# Mutating a minibinder against an Enterococcus faecium ArsR/SmtB family transcription factor

Target sequence: MNGHDRLKTELESLSDFLAALGDRKRQSILIRLLNEKSCHGLQVGELTDDTGLSRPAVSHHLKILKDADLLEVREEGTKNFYDKVHI

Starting minibinder: SSEAALSKLFDMILKKIQKMIKAFSASSGEHGEEISEEIEEIMKKAEFAAEDDEDDDEETLLNKIKDAIQLARKILKILEKYLDN

The two are predicted to dock like this:
């Protein structure tokens, strides 16, 4: 009798996933990351140039995507590199 | 490539919806199966649209992702409605 609880869990997961993807600018950021050929990822400045958004706005969108498990962050020294989740 | 990114993102959305539909069918009777079939047909149509354009530019791919998200939201509302009954 766990079908109702499992459905609720999957609905919440999809809802969070869709909410993170529901902004056109966040979509652009994610698509750029998915298209990135290097394994290094991208820094905020590179995404700022591509989207035309301010650095605080890009950082805000990246945090939302990260919290929804749509991207990963890797630290090298004082710099953060944002990349697509696994595969 | 931008097509690969769109396909991967769309596949992720489809997988989440499919898991949700399966959970709904497993927990419900005849109505769950009917809803699952209707939603699966909707997803097949969206999947075909995404696969037809190999030469899409970045703007077109972004619009296709927007459409897929709106479709997934529609499906989510359908299922939430039945969960609340």
């Amino acid at each position: 009798m766990n079908g109702h609880d499992r459905l609720k869990t999957e609905l919440e997961s999809l809802s969070d996933f869709l909410a993170a993807l529901g902004d056109r600018k966040r979509q652009s950021i994610l698509i750029r990351l998915l298209n990135e050929k290097s394994c290094h990822g991208l820094q905020v400045g590179e995404l700022t140039d591509d989207t035309g958004l301010s650095r605080p706005a890009v950082s805000h969108h990246l945090k939302i995507l990260k919290d929804a498990d749509l991207l990963e962050v890797r630290e090298e020294g004082t710099k953060n590199f944002y990349d697509k989740v696994h595969i | 490539s931008s097509e690969a990114a769109l396909s991967k993102l769309f596949d992720m959305i489809l997988k989440k919806i499919q898991k949700m539909i399966k959970a709904f069918s497993a927990s419900s009777g005849e109505h769950g199966e009917e809803i699952s079939e209707e939603i699966e047909e909707i997803m097949k149509k969206a999947e075909f649209a995404a696969e037809d354009d190999e030469d899409d530019d970045e703007e077109t791919l972004l619009n296709k992702i927007k459409d897929a998200i709106q479709l997934a939201r529609k499906i989510l509302k359908i299922l939430e409605k039945y969960l609340d009954n």

All structures and binding effects described here were computed, and none was measured.

## R73L

Arg73, on the binder's third helix, lay against target Leu18. Replacing it with leucine was predicted to be damaging, and the mutant could not be placed reliably on the target. Leucine might seem a natural partner for Leu18, but arginine's longer stem may reach it better while keeping a charged tip in water.

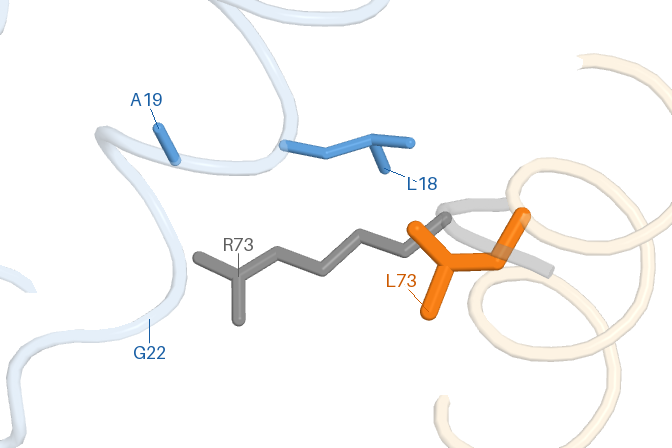
R73L beside target Leu18, Ala19 and Gly22, with the old side chain gray, the new one orange and target residues blue. Only one of the repeated predictions is pictured each time, with dashes for its possible hydrogen bonds; a bond that most other predictions lack is treated as absent in the text.

## I13G

In the binder's first helix, Ile13 rested on target Phe17 and Leu21. The glycine mutant came out far behind in the prediction, with no dependable binding mode. Removing the side chain probably left a hole in this hydrophobic patch and loosened the helix.

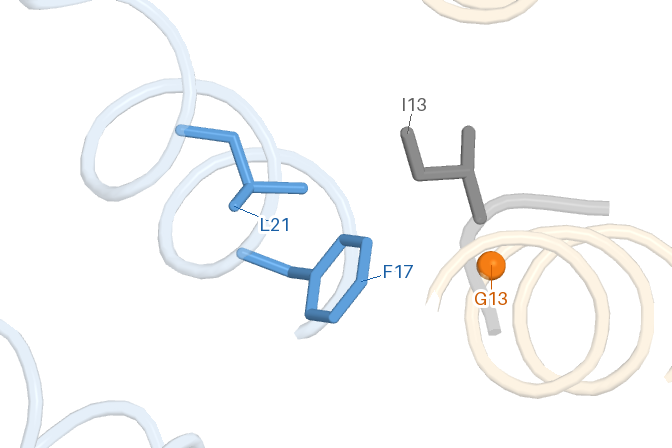
I13G with target Phe17 and Leu21.

## A5M

Binder Ala5, early in the first helix, touched target Leu34. Methionine here was predicted to be severely damaging. No convincing complex emerged, perhaps because the helix sits too close to the target to admit a long side chain.

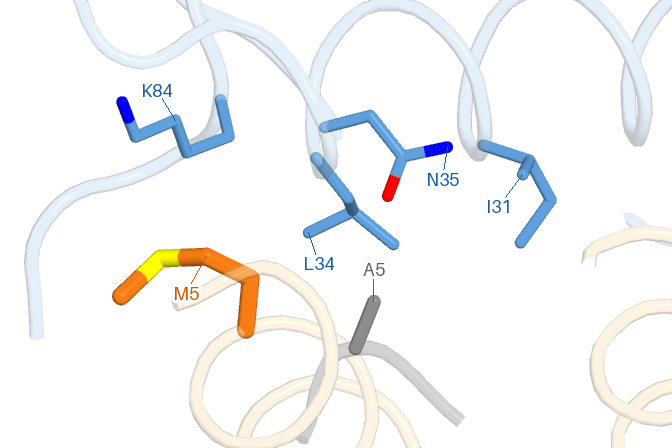
A5M near target Ile31, Leu34 and Asn35.

## K19R

Lys19 of the binder's first helix leaned on target Glu10. Arginine was predicted to be tolerated, with no real gain, so the starting design remained the reference. The new side chain only grazed Glu10, suggesting a peripheral site where either positive residue will do.

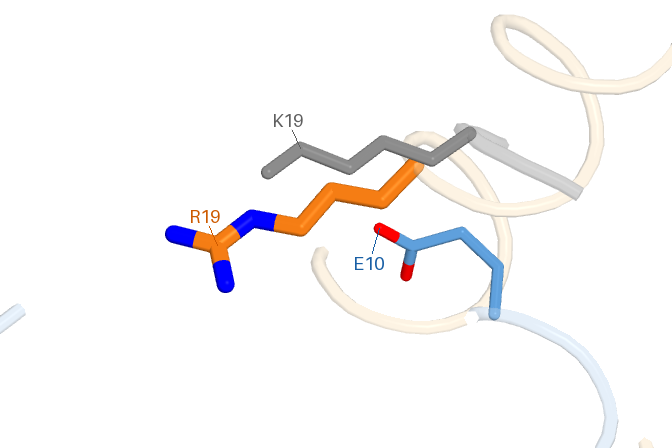
K19R next to target Glu10.

## I17Y/A23D

Both first-helix residues had marginal contacts: binder Ile17 with target Leu14, and binder Ala23 with target Gly3, Arg6 and Leu7. The double mutant fell far behind in the prediction, and its position on the target was uncertain. Tyrosine's bulk or aspartate's charge and poor helix propensity could be responsible, but the two were not separated.

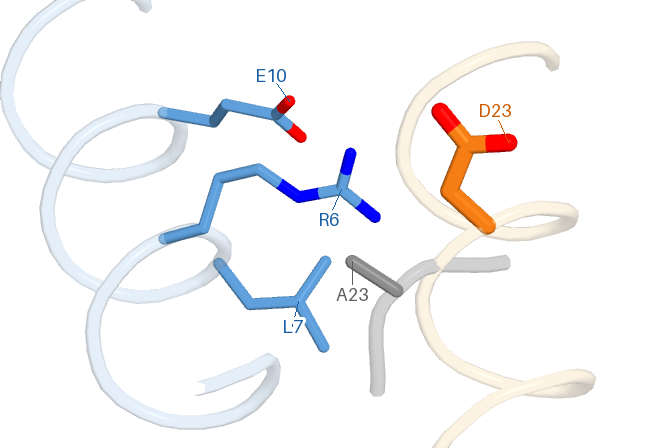
A23D, from the double mutant, near target Arg6, Leu7 and Glu10.

## L9M

Binder Leu9, in the first helix, contacted target Leu21 and Leu30. Methionine was predicted to be advantageous, and this mutant became the reference. Met9 reached target Gln27, Leu30, Ile31 and Leu34, while binder Ala5 picked up target Ile31. A flexible, unbranched side chain probably follows this largely hydrophobic surface better than leucine can.

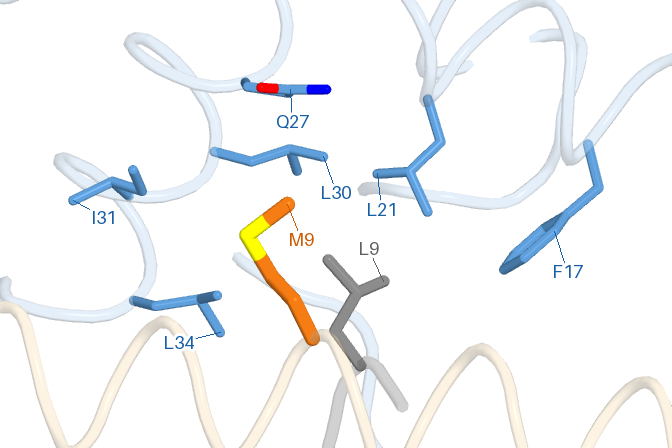
L9M among target Phe17, Leu21, Gln27, Leu30, Ile31 and Leu34.

## F24K

Farther along the first helix, binder Phe24 covered target Leu7. The prediction put the lysine mutant far behind the reference, without a trustworthy complex. A charged group is probably a poor cover for this nonpolar spot.

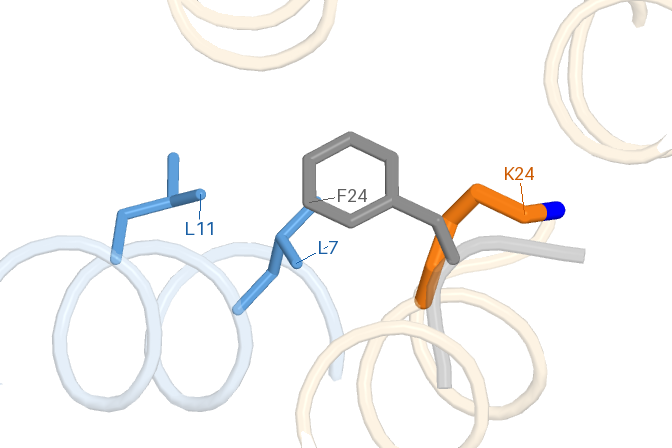
F24K beside target Leu7 and Leu11.

## K16V

Binder Lys16, midway along the first helix, hydrogen-bonded to target Ser13 and lay across it, Leu14 and Phe17. Valine was predicted to be highly damaging, leaving the binding mode unresolved. Short and branched, it probably could not span the same surface, and it has no polar tip.

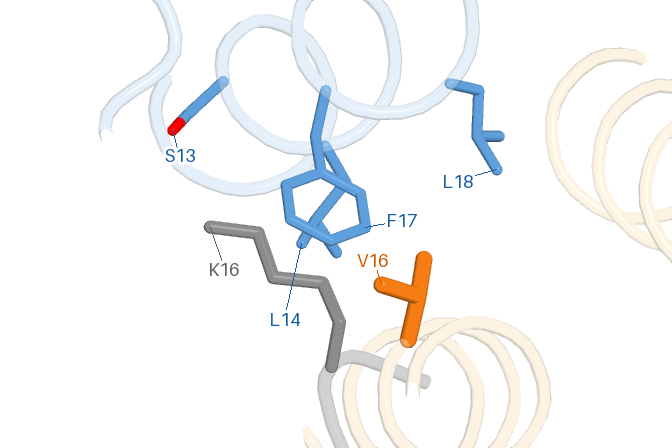
K16V with target Ser13, Leu14, Phe17 and Leu18.

## I13T

In the current reference, binder Ile13 sat against target Leu21. Threonine came out far behind in the prediction and, like glycine, gave no reliable placement. It retains isoleucine's branching but is smaller and polar, so this site appears to need hydrophobic bulk.

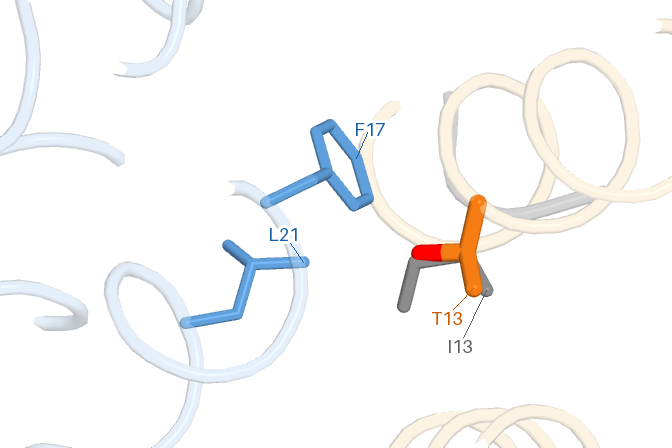
I13T facing target Phe17 and Leu21.

## M20Y

Binder Met20, in the first helix, nestled against target Glu10, Leu11 and Leu14. A tyrosine was predicted to be very damaging. The complex became uncertain, plausibly because a rigid ring with a hydroxyl cannot fit where a pliable nonpolar chain did.

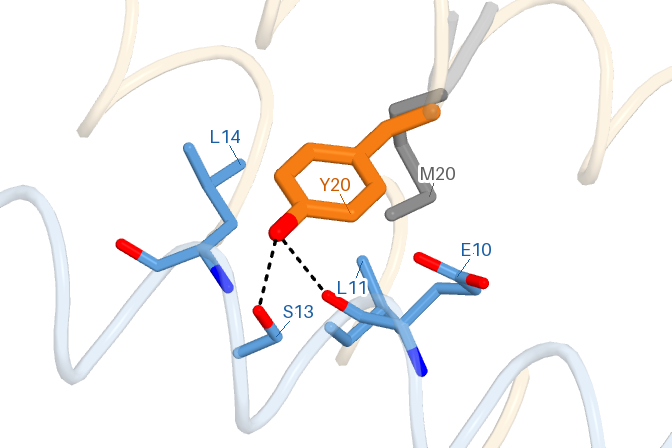
M20Y near target Glu10, Leu11, Ser13 and Leu14.

## K19S/M20K

Binder Lys19 only brushed target Glu10 in the reference, while binder Met20 contacted Glu10 and target Leu11 and Leu14. Together the mutations landed far behind in the prediction, with no credible docked arrangement. Putting charge against the leucines is a plausible cause, though this mutant alone could not exclude a cost from the serine.

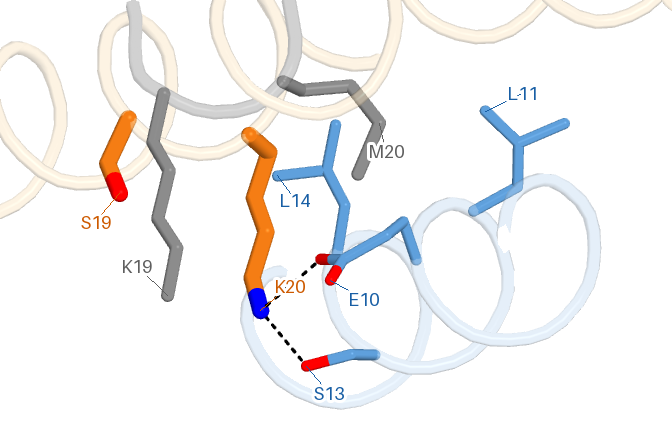
K19S/M20K with target Glu10, Leu11, Ser13 and Leu14.

## F24V

Binder Phe24, still resting on target Leu7, was changed to valine. This was predicted to be tolerated, about level with the reference, and was not kept. Val24 scarcely reached Leu7; binder Ile17 gained contact with target Leu14, and binder Lys16 lost its hydrogen bond to target Ser13. Set beside the lysine result, this suggests that nonpolar character matters more here than an aromatic ring.

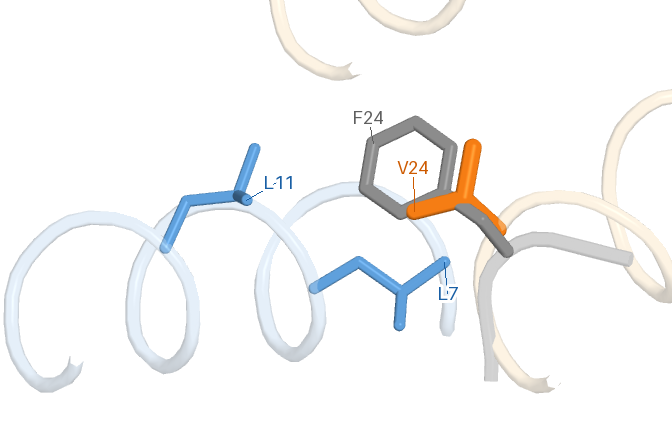
F24V beside target Leu7 and Leu11.

## K16L

Leucine replaced binder Lys16, which lay over target Ser13, Leu14 and Phe17 and hydrogen-bonded to the serine. The mutation was predicted to be severely damaging, and no well-defined complex formed. With both valine and leucine faring so badly, lysine's reach or charge seems important. The hydrogen bond alone is an unlikely explanation, since F24V lost it without a predicted penalty.

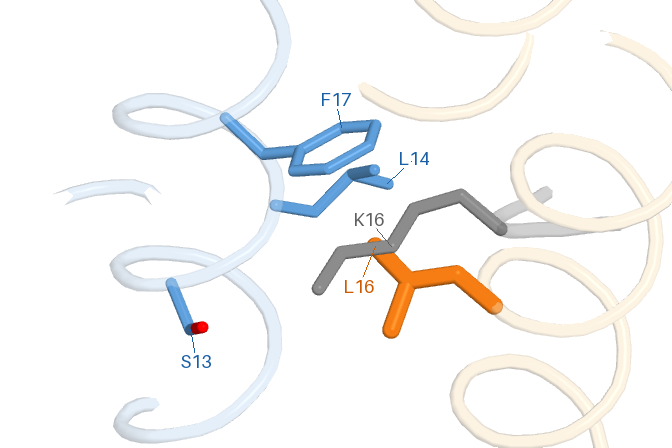
K16L with target Ser13, Leu14 and Phe17.

## L62Q

On the third helix, binder Leu62 made only glancing contact with target Arg24, Gln27 and Ile31. Glutamine came out ahead in the prediction and joined Met9 in the reference.

Gln62 lay against Arg24 and Gln27, hydrogen-bonding to Arg24, including its backbone, and to target Ser28. Nearby, binder Glu58 also gained a hydrogen bond to Ser28, and some first-helix contacts shifted. An amide probably suits this polar patch because it can both donate and accept hydrogen bonds, which leucine's side chain cannot.

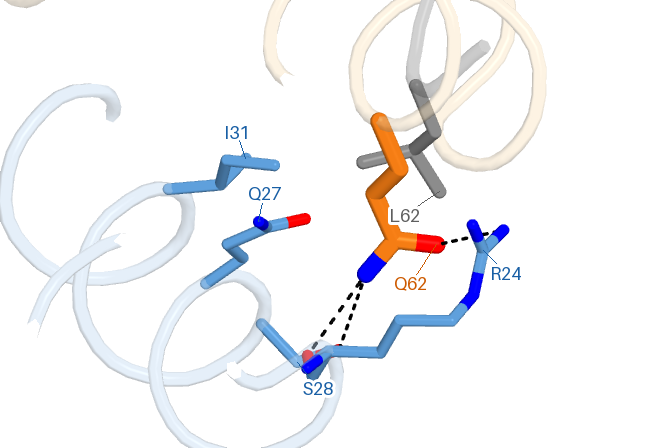
L62Q among target Arg24, Gln27, Ser28 and Ile31.

## L79M

Binder Leu79, late in the third helix, touched target Leu11. Methionine was predicted to be tolerated but offered no advantage, so the reference stood. Met79 kept the Leu11 contact, while gains and losses along the first helix apparently balanced out. Either hydrophobic side chain seems adequate here.

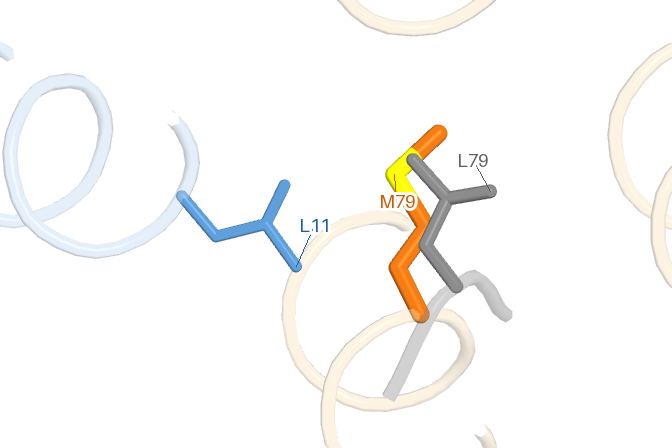
L79M against target Leu11.

## E58R/I65L

In the third helix, binder Glu58 touched and hydrogen-bonded to target Ser28, and binder Ile65 contacted target Leu21 and Gln27. The pair of mutations was predicted to be advantageous, and both entered the reference.

Arg58 kept a hydrogen bond to Ser28 and also lay along target Ile31, while Leu65 retained only Gln27. Binder Met9 regained target Leu21, binder Leu6 regained Ile31, and binder Ser1 formed a backbone hydrogen bond to target Asn35, although binder Lys16 lost its bond to target Ser13. Arginine's long stem or repacking around Leu65 may have helped; neither mutation was tested alone.

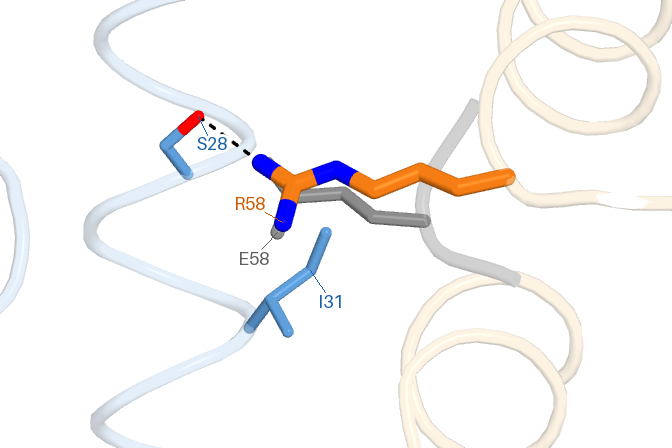
E58R, from the double mutant, with target Ser28 and Ile31.

## M20K

Binder Met20, still against target Glu10, Leu11 and Leu14, was changed to lysine on its own. The mutant came out far behind in the prediction and was dropped.

Lys20 formed a salt bridge with Glu10 and still touched Leu14, but it lost Leu11, and binder Lys16 and Ile17 both lost Leu14. The salt bridge apparently could not repay the disturbed hydrophobic packing. This mutation could by itself account for the earlier K19S/M20K result.

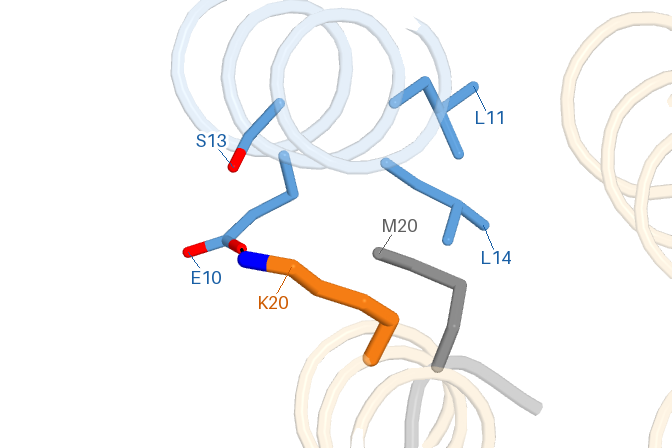
M20K near target Glu10, Leu11, Ser13 and Leu14.

## The final design

The best design carried L9M/E58R/L62Q/I65L. It came out far ahead of the starting design in the prediction, with a confidently modelled interface.

Final sequence: SSEAALSKMFDMILKKIQKMIKAFSASSGEHGEEISEEIEEIMKKAEFAAEDDEDDDRETLQNKLKDAIQLARKILKILEKYLDN

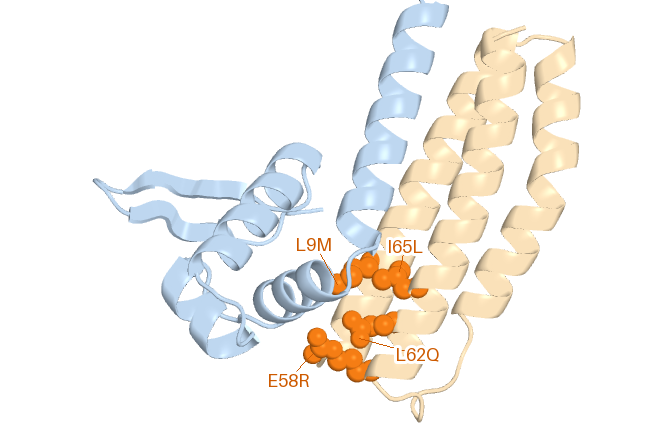
The final complex, with the target pale blue, the binder pale orange and side chains that differ from the start as orange spheres.

## What this target wants from a binder

The predictions favored a pair of helices covering the target's hydrophobic surface from Leu7 to Leu34. On the binder's first helix, that meant a small Ala5, a flexible Met9, a bulky nonpolar Ile13, a long, charged Lys16, a pliable Met20 and a nonpolar residue at 24. Position 19 accepted lysine or arginine.

On the third helix, binder Ile69, Ala72, Arg73 and Leu76 covered target Leu18, and position 79 took leucine or methionine against target Leu11. The polar patch of target Arg24, Gln27 and Ser28 favored a hydrogen-bonding glutamine at binder position 62, with Arg58 and Leu65 supported only as a pair.

The predictions argued against a long side chain at binder position 5, glycine or threonine at 13, valine or leucine at 16, tyrosine at 20, leucine at 73 and the I17Y/A23D combination. They also disfavored lysine over the target's leucines at binder positions 20 and 24, even where it could form a salt bridge.